Client: A phenylalanine on a strand, with hydrophobic neighbours and a pair of loop arginines nearby, marks this site on a thioesterase superfamily protein.

The target sequence is: MTEFDALIGLRHSEQLVVEHKDTAAVYGSGALEVFATPAMIALMEKTCLMGVCDKIGEGNTTVGIAVNIKHLKASPVGSTIRCEAELVEVDRRRLVFEVKCFEDTTLVGEGIHERFVVESEKFMSKFK

The starting minibinder is: QPDPDDVFIDKWVEFQMLVARRRAGGSDDVSEERRLLEEALRYFRAHGADSLADLFLRIFESN

Backbone model:
């Protein structure tokens, strides 16, 4: 059990309006001008990151280590996509989030995202 | 005794570097990555960290 266990149940939301740059055609992950799955994943990661960033201590951040999601509905350019994240499990420094993306009240994506709390300076030192 | 979480991060970083080097070299030879996977699974299972072993396996299978 760590100090992060107290964060279980934490919720956070982020949103975007789908632009051409967010489409599968631009990402190269598909041929169509609809909201790209990798762009949805980026929104999910941002939502989890921003939800905990000021609650895990100075000098710490989280790094994304696993994504397991389903993209349930295509969304055209101009759609507003809202991501809702909830921290549902903590295993020491491993954080497990449920993530859901909505277009209005319609679920368009959902899954599980896992992140690890790391000390930023220590983590970056591994690349020297 | 190193903390299994610290060991996980170290091995995960090493794994990502191996994947990047293999892809940059245009190789399909995953023998270094598999060796690291086997080492990681052995370590985490021996230290009662089965959840980290399972996570590392899922990461390997996604790359």
């Amino acid at each position: 059990m760590t100090e992060f266990d107290a964060l279980i149940g934490l919720r956070h939301s982020e949103q975007l309006v789908v632009e051409h740059k967010d489409t599968a055609a631009v990402y190269g992950s598909g041929a169509l001008e609809v909201f790209a799955t990798p762009a949805m994943i980026a929104l999910m990661e941002k939502t989890c990151l921003m939800g905990v960033c000021d609650k895990i201590g100075e000098g710490n951040t989280t790094v994304g280590i696993a994504v397991n999601i389903k993209h349930l509905k295509a969304s055209p350019v101009g759609s507003t996509i809202r991501c809702e994240a909830e921290l549902v499990e903590v295993d020491r420094r491993r954080l497990v989030f449920e993530v859901k993306c909505f277009e209005d009240t319609t679920l368009v994506g959902e899954g599980i995202h896992e992140r690890f709390v790391v000390e930023s300076e220590k983590f970056m030192s591994k690349f020297k | 005794q190193p903390d299994p979480d610290d060991v996980f991060i170290d091995k995960w970083v090493e794994f990502q570097m191996l994947v990047a080097r293999r892809r940059a070299g245009g190789s399909d030879d995953v023998s270094e990555e598999r060796r690291l996977l086997e080492e990681a699974l052995r370590y985490f299972r021996a230290h009662g960290a089965d959840s980290l072993a399972d996570l590392f396996l899922r990461i390997f299978e996604s790359n």

Consultant: That is target F116, and the binder faces the site with helices 1 and 3. All structures and binding outcomes here are computational estimates, with nothing measured. We compare each mutant with the parent sequence, meaning the best design so far.

Client: Binder D3, in a loop, forms a salt bridge with target R92, and R58 in helix 3 forms one with target E114. Does D3W with R58M bind less or more avidly?

Consultant: Far less avidly, by prediction. No reliable bound arrangement emerges. Losing both charge pairs is a plausible cause, though their effects can't be separated.

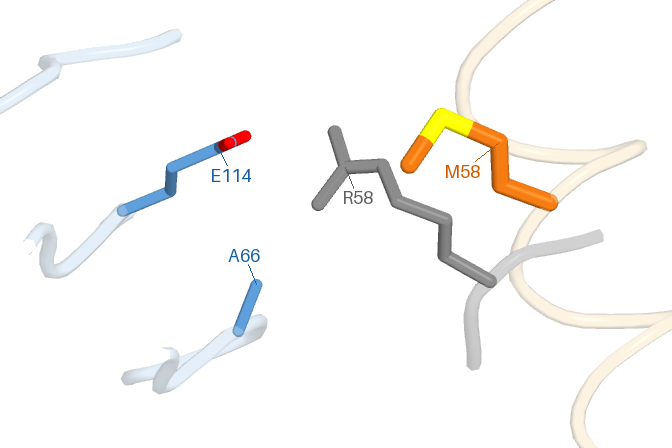
R58M is shown near target A66 and E114, with the old side chain gray, the new one orange and target residues blue. The close-ups each come from a single predicted structure, whose polar contacts are dashed; the text follows the consensus of the predictions, so the two can differ.

Client: Binder I9, in helix 1, rests against target F116, V118, F123 and K126. Does I9W weaken or strengthen the association?

Consultant: It is predicted to weaken it greatly, leaving the binder's placement uncertain. Tryptophan is probably too large for the space isoleucine fills.

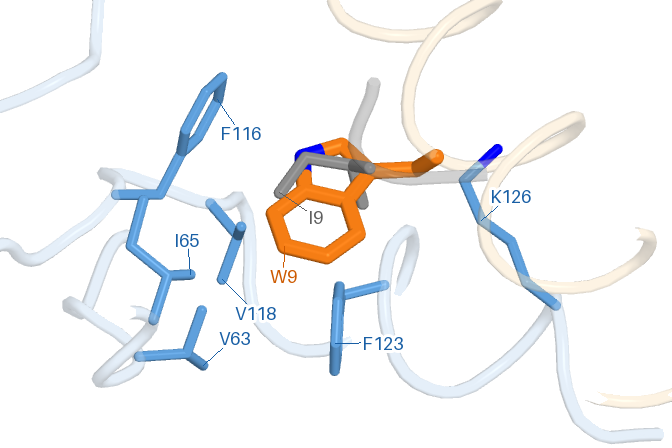
I9W is shown among target F116, V118, F123 and K126.

Client: In helix 1, D6 pairs with target R93 and K122, while W12 lies against target V63, I65 and F123. Before I order D6N with W12I, does it hurt binding?

Consultant: Yes, predicted binding suffers badly, and no convincing complex forms. The lost charge, the lost aromatic surface or both could be responsible.

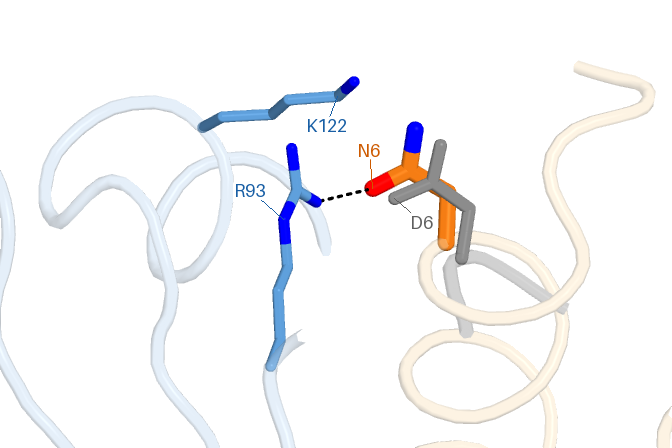
D6N is shown beside target R93 and K122.

Client: W12L changes that same tryptophan, and L52M replaces a helix 3 leucine touching target F116. Is this pair less or more avid?

Consultant: Much less avid in the model, with no dependable docking. Leucine may cover the hydrophobic patch less well than a ring, but the methionine could also contribute.

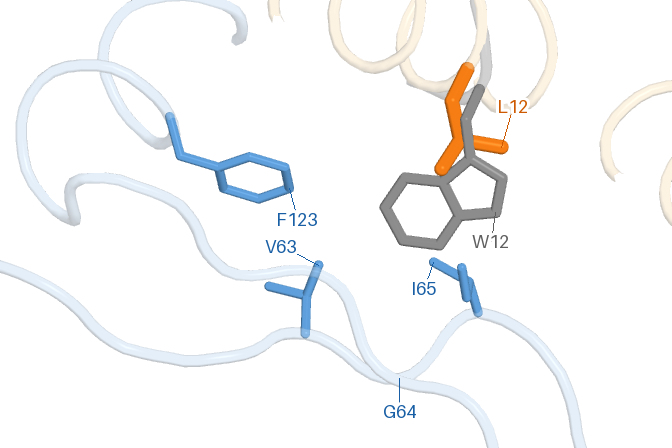
W12L is shown with target V63, G64, I65 and F123.

Client: Binder L55, in helix 3, contacts target I65. Does L55A weaken or strengthen the association?

Consultant: It strengthens the predicted association, so L55A enters the parent sequence. Alanine sits against target R94, while binder V13 loses its packing with target K126 and binder L52 eases off target F116. Perhaps the smaller side chain lets the helices settle differently; the contacts alone don't explain the gain.

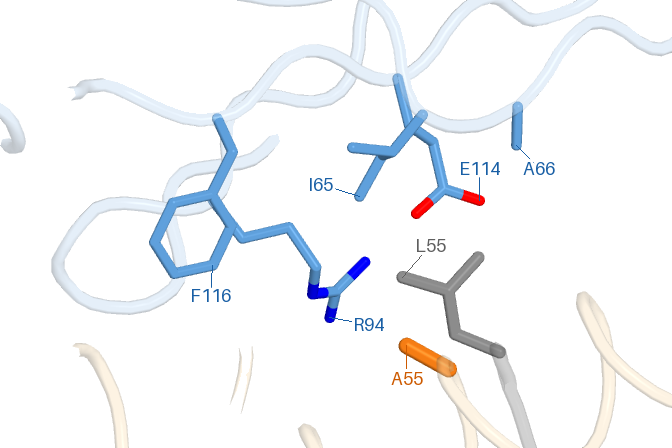
L55A is shown with target I65, R94, E114 and F116.

Client: Binder loop residue A49 grazes target R92, and L52 now just brushes target D91, R92, R94 and F116. Before A49Q with L52H goes on the order sheet, does it hurt?

Consultant: Yes, computed binding drops sharply. Neither new residue keeps a stable contact, although binder W12 picks up target V63. Two more polar side chains may fit poorly beside this target loop.

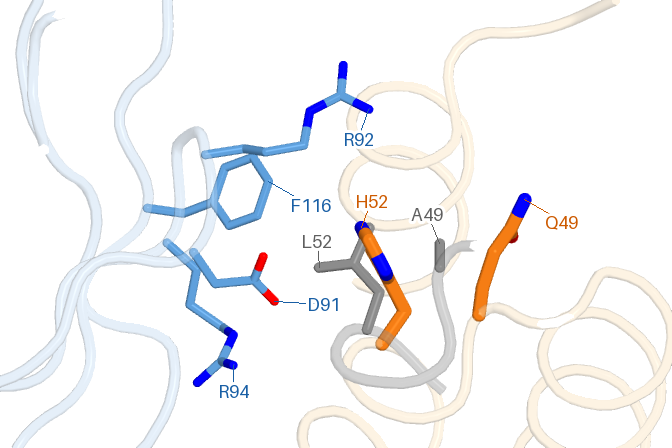
L52H and A49Q are shown near target D91, R92, R94 and F116.

Client: What about A49W alone, at that light contact with target R92: less or more avid?

Consultant: Less avid, the prediction says. Tryptophan finds no lasting partner on the target, so it seems to add bulk without useful packing.

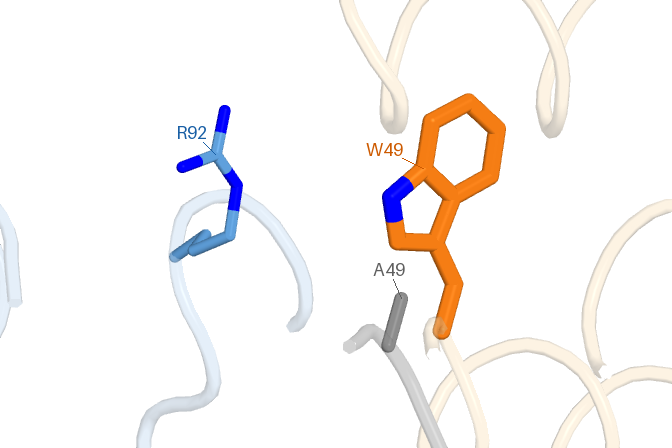
A49W is shown beside target R92.

Client: In helix 1, V13 touches target F123 and F127. Binder R58 bridges to target E114, close to the like charge of target R94. Does V13W with R58H weaken or strengthen binding?

Consultant: It weakens modelled binding considerably. Tryptophan keeps only target F127, and histidine merely skims target N68. Binder D5 gains a salt bridge to target R93, apparently too little to offset the lost packing and charge pair.

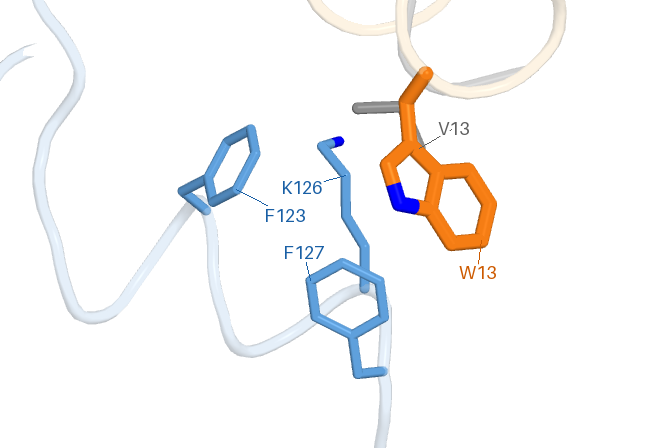
V13W is shown with target F123, K126 and F127.

Client: Binder L52 lightly touches the target's D91 region, and I59 in helix 3 leans on target I65. If I order L52Y with I59R, does binding suffer?

Consultant: Yes, severely, by prediction. Tyrosine hydrogen-bonds to the target backbone at D91 and R93 and lies against target R92, R94 and F116. But arginine hardly reaches target I65, binder D5 trades target R92 for R93, and binder A55 loses target R94. Those shifts, or a charge facing hydrophobic I65, may outweigh the new bonds.

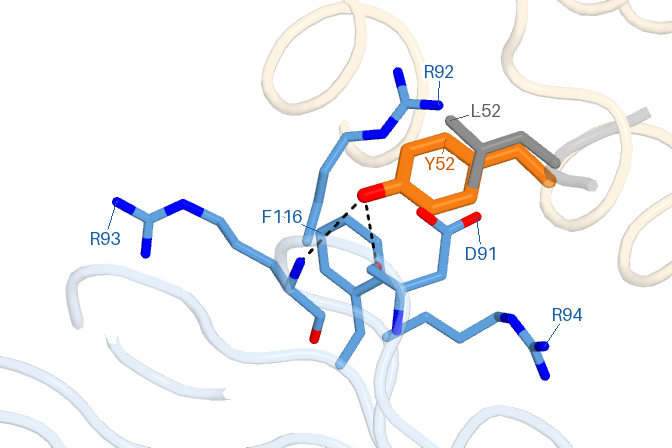
L52Y is shown among target D91, R92, R93, R94 and F116.

Client: In helix 1, D5 touches target R92, R93 and F116, forming a salt bridge with R92. Binder W12 covers target I65 and F123. Does D5Y with W12F bind less or more avidly?

Consultant: More avidly in the model, and both swaps carry forward. Tyrosine hydrogen-bonds to target D91 and nestles against D91, R92 and F116, while phenylalanine retains target I65. A ring with a hydroxyl may suit this partly polar spot, but neither swap can take sole credit.

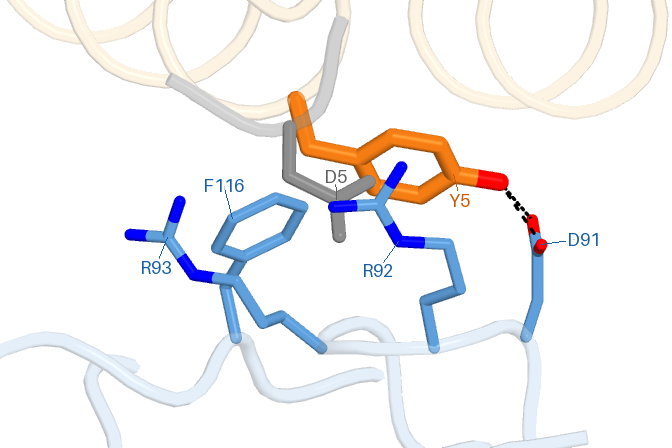
D5Y is shown with target D91, R92, R93 and F116.

Client: V19 in helix 1 has no regular target contact, and S51 in helix 3 hydrogen-bonds to target D91. Does V19R with S51N weaken or strengthen the association?

Consultant: It is expected to strengthen it, and both join the parent sequence. Asparagine keeps the bond to target D91, while arginine still makes no consistent contact. Binder R58 now also packs against target E114, and binder S62 meets target A66 and hydrogen-bonds to the backbone of target V67. Helix 3 may sit better, though which swap does that is unclear.

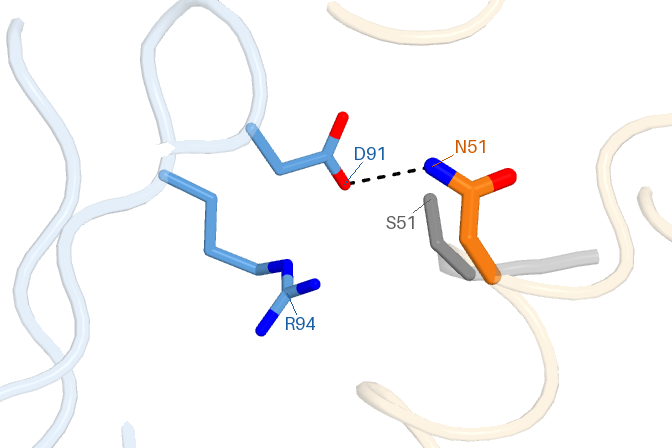
S51N is shown near target D91 and R94.

Client: Binder Y5 holds target D91, R92 and F116. The binder's terminal N63 touches target V67 and hydrogen-bonds to the backbone there and at target I69. Before I order Y5E with N63M, does it hurt?

Consultant: Yes, predicted binding falls. Glutamate bridges to target R92 and R93 but sits near the negative target D91. Methionine keeps only the backbone bond to target V67. Repulsion and a looser tail could each matter.

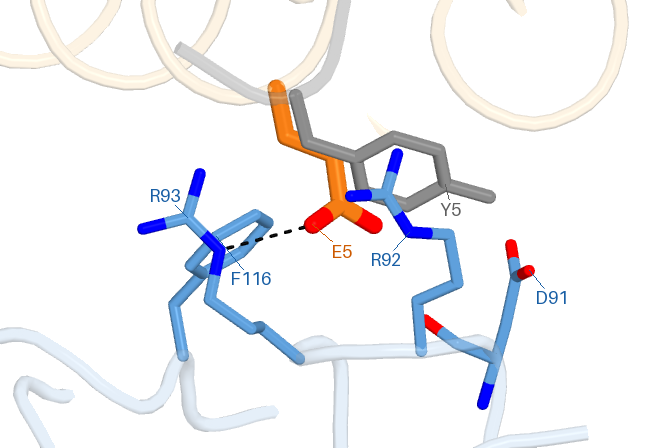
Y5E is shown with target D91, R92, R93 and F116.

Client: Y5D replaces the same tyrosine, and I59L alters the residue on target I65. Together, less or more avid?

Consultant: Far less avid, as computed. Aspartate restores the salt bridge to target R92, but binder positions 5 and 51 both lose their hydrogen bonds to target D91, and leucine only grazes target I65. Packing at target E114 and A66 goes too, suggesting that helix 3 loosens.

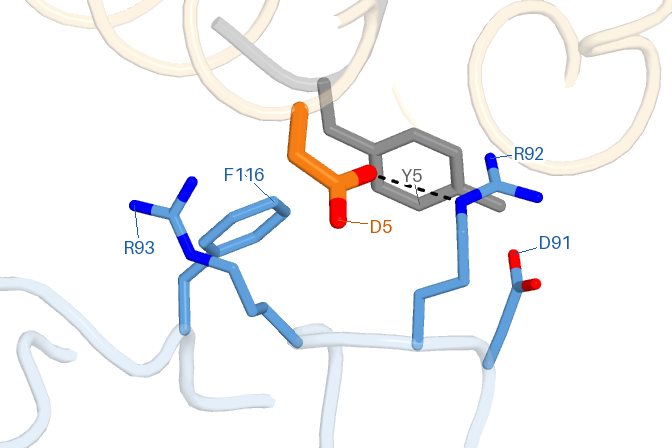
Y5D is shown beside target D91, R92, R93 and F116.

Client: Binder F12 rests on target I65, and N51 bonds to target D91. Does F12I with N51K weaken or strengthen the association?

Consultant: It weakens it markedly in the prediction. Isoleucine scarcely meets target I65, lysine touches target D91 without the hydrogen bond, and binder I9 loses target V118. Ring shape and hydrogen-bond geometry may matter more here than simply offering an opposite charge.

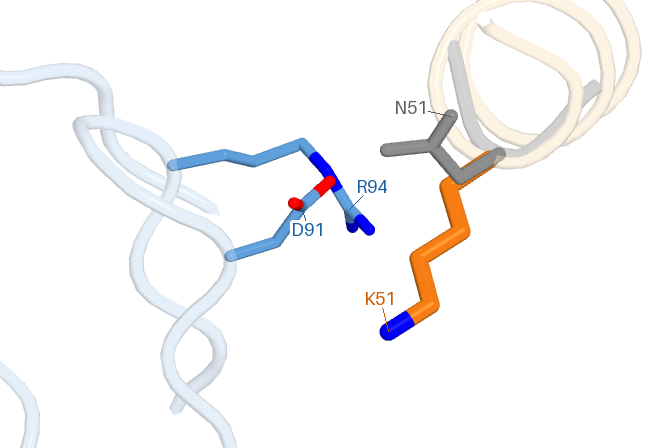
N51K is shown near target D91 and R94.

Client: Binder I59 sits on target I65, and E61, also in helix 3, brushes target N68. Before I list I59L with E61P, does this mutant hurt binding?

Consultant: Yes, a large loss is predicted. Leucine contacts target I65 and A66, but proline has no steady partner, binder S62 loses target A66 and V67, and binder R58 loses its packing with target E114. Proline may distort the helix end, although the leucine can't be cleared.

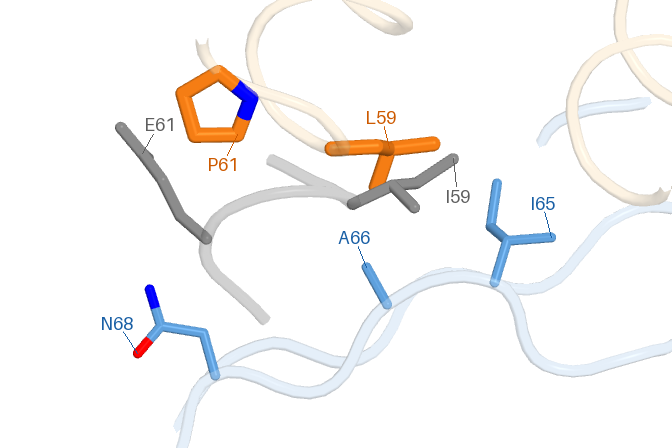
I59L and E61P are shown with target I65, A66 and N68.

Client: In the parent sequence, binder L52 only skims target D91. Is L52E less or more avid?

Consultant: Far less avid by prediction, with no trustworthy bound structure. A negative charge beside target D91 probably repels it, so even a light contact can restrict what fits.

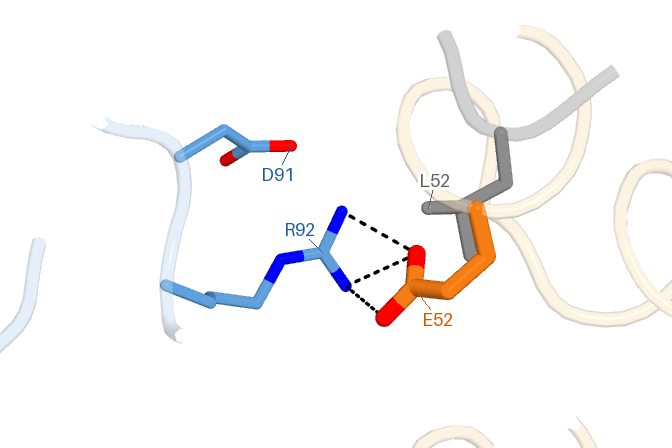
L52E is shown beside target D91 and R92.

Client: Which design ranks best overall?

Consultant: The one carrying D5Y, W12F, V19R, S51N and L55A. Its predicted binding is far better than the start's, and its interface is modelled with confidence.

Its sequence is: QPDPYDVFIDKFVEFQMLRARRRAGGSDDVSEERRLLEEALRYFRAHGADNLADAFLRIFESN

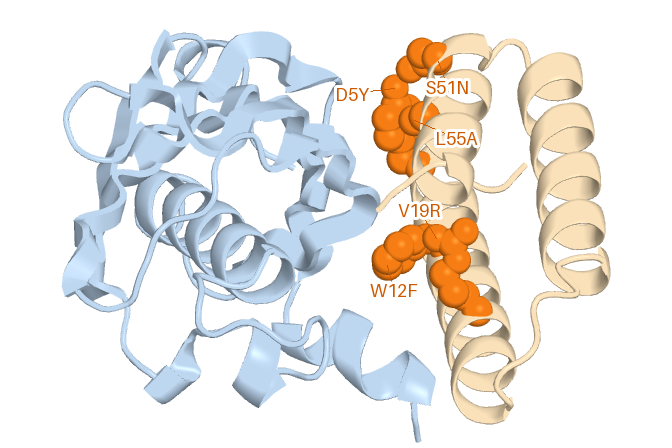
The whole final complex is shown with the target pale blue, the binder pale orange and side chains that differ from the start as orange spheres.

Client: So what does this target want from a binder?

Consultant: The predictions favor a closely fitted hydrophobic centre: binder F8, F12 and I59 on target I65, F8 and I9 on target F116, and I9, V13 and M17 along the target helix bearing F123 and F127. They favor a small residue at binder position 55. From paired swaps only, they also lean toward an aromatic ring at 12, and tyrosine at 5 and asparagine at 51 to hydrogen-bond with target D91.

Around that centre, binder D3, D6, D10 and R58 pair with target R92, R93, K126 and E114 respectively, while binder S62 and N63 bond to the target's strand backbone.

The predictions disfavor tryptophan at binder position 9 or 49 and glutamate at 52, where every mutant replacing leucine ranks far lower. With less certainty about the individual swap, they also argue against bulk at 13, replacing R58 or I59, and proline in helix 3.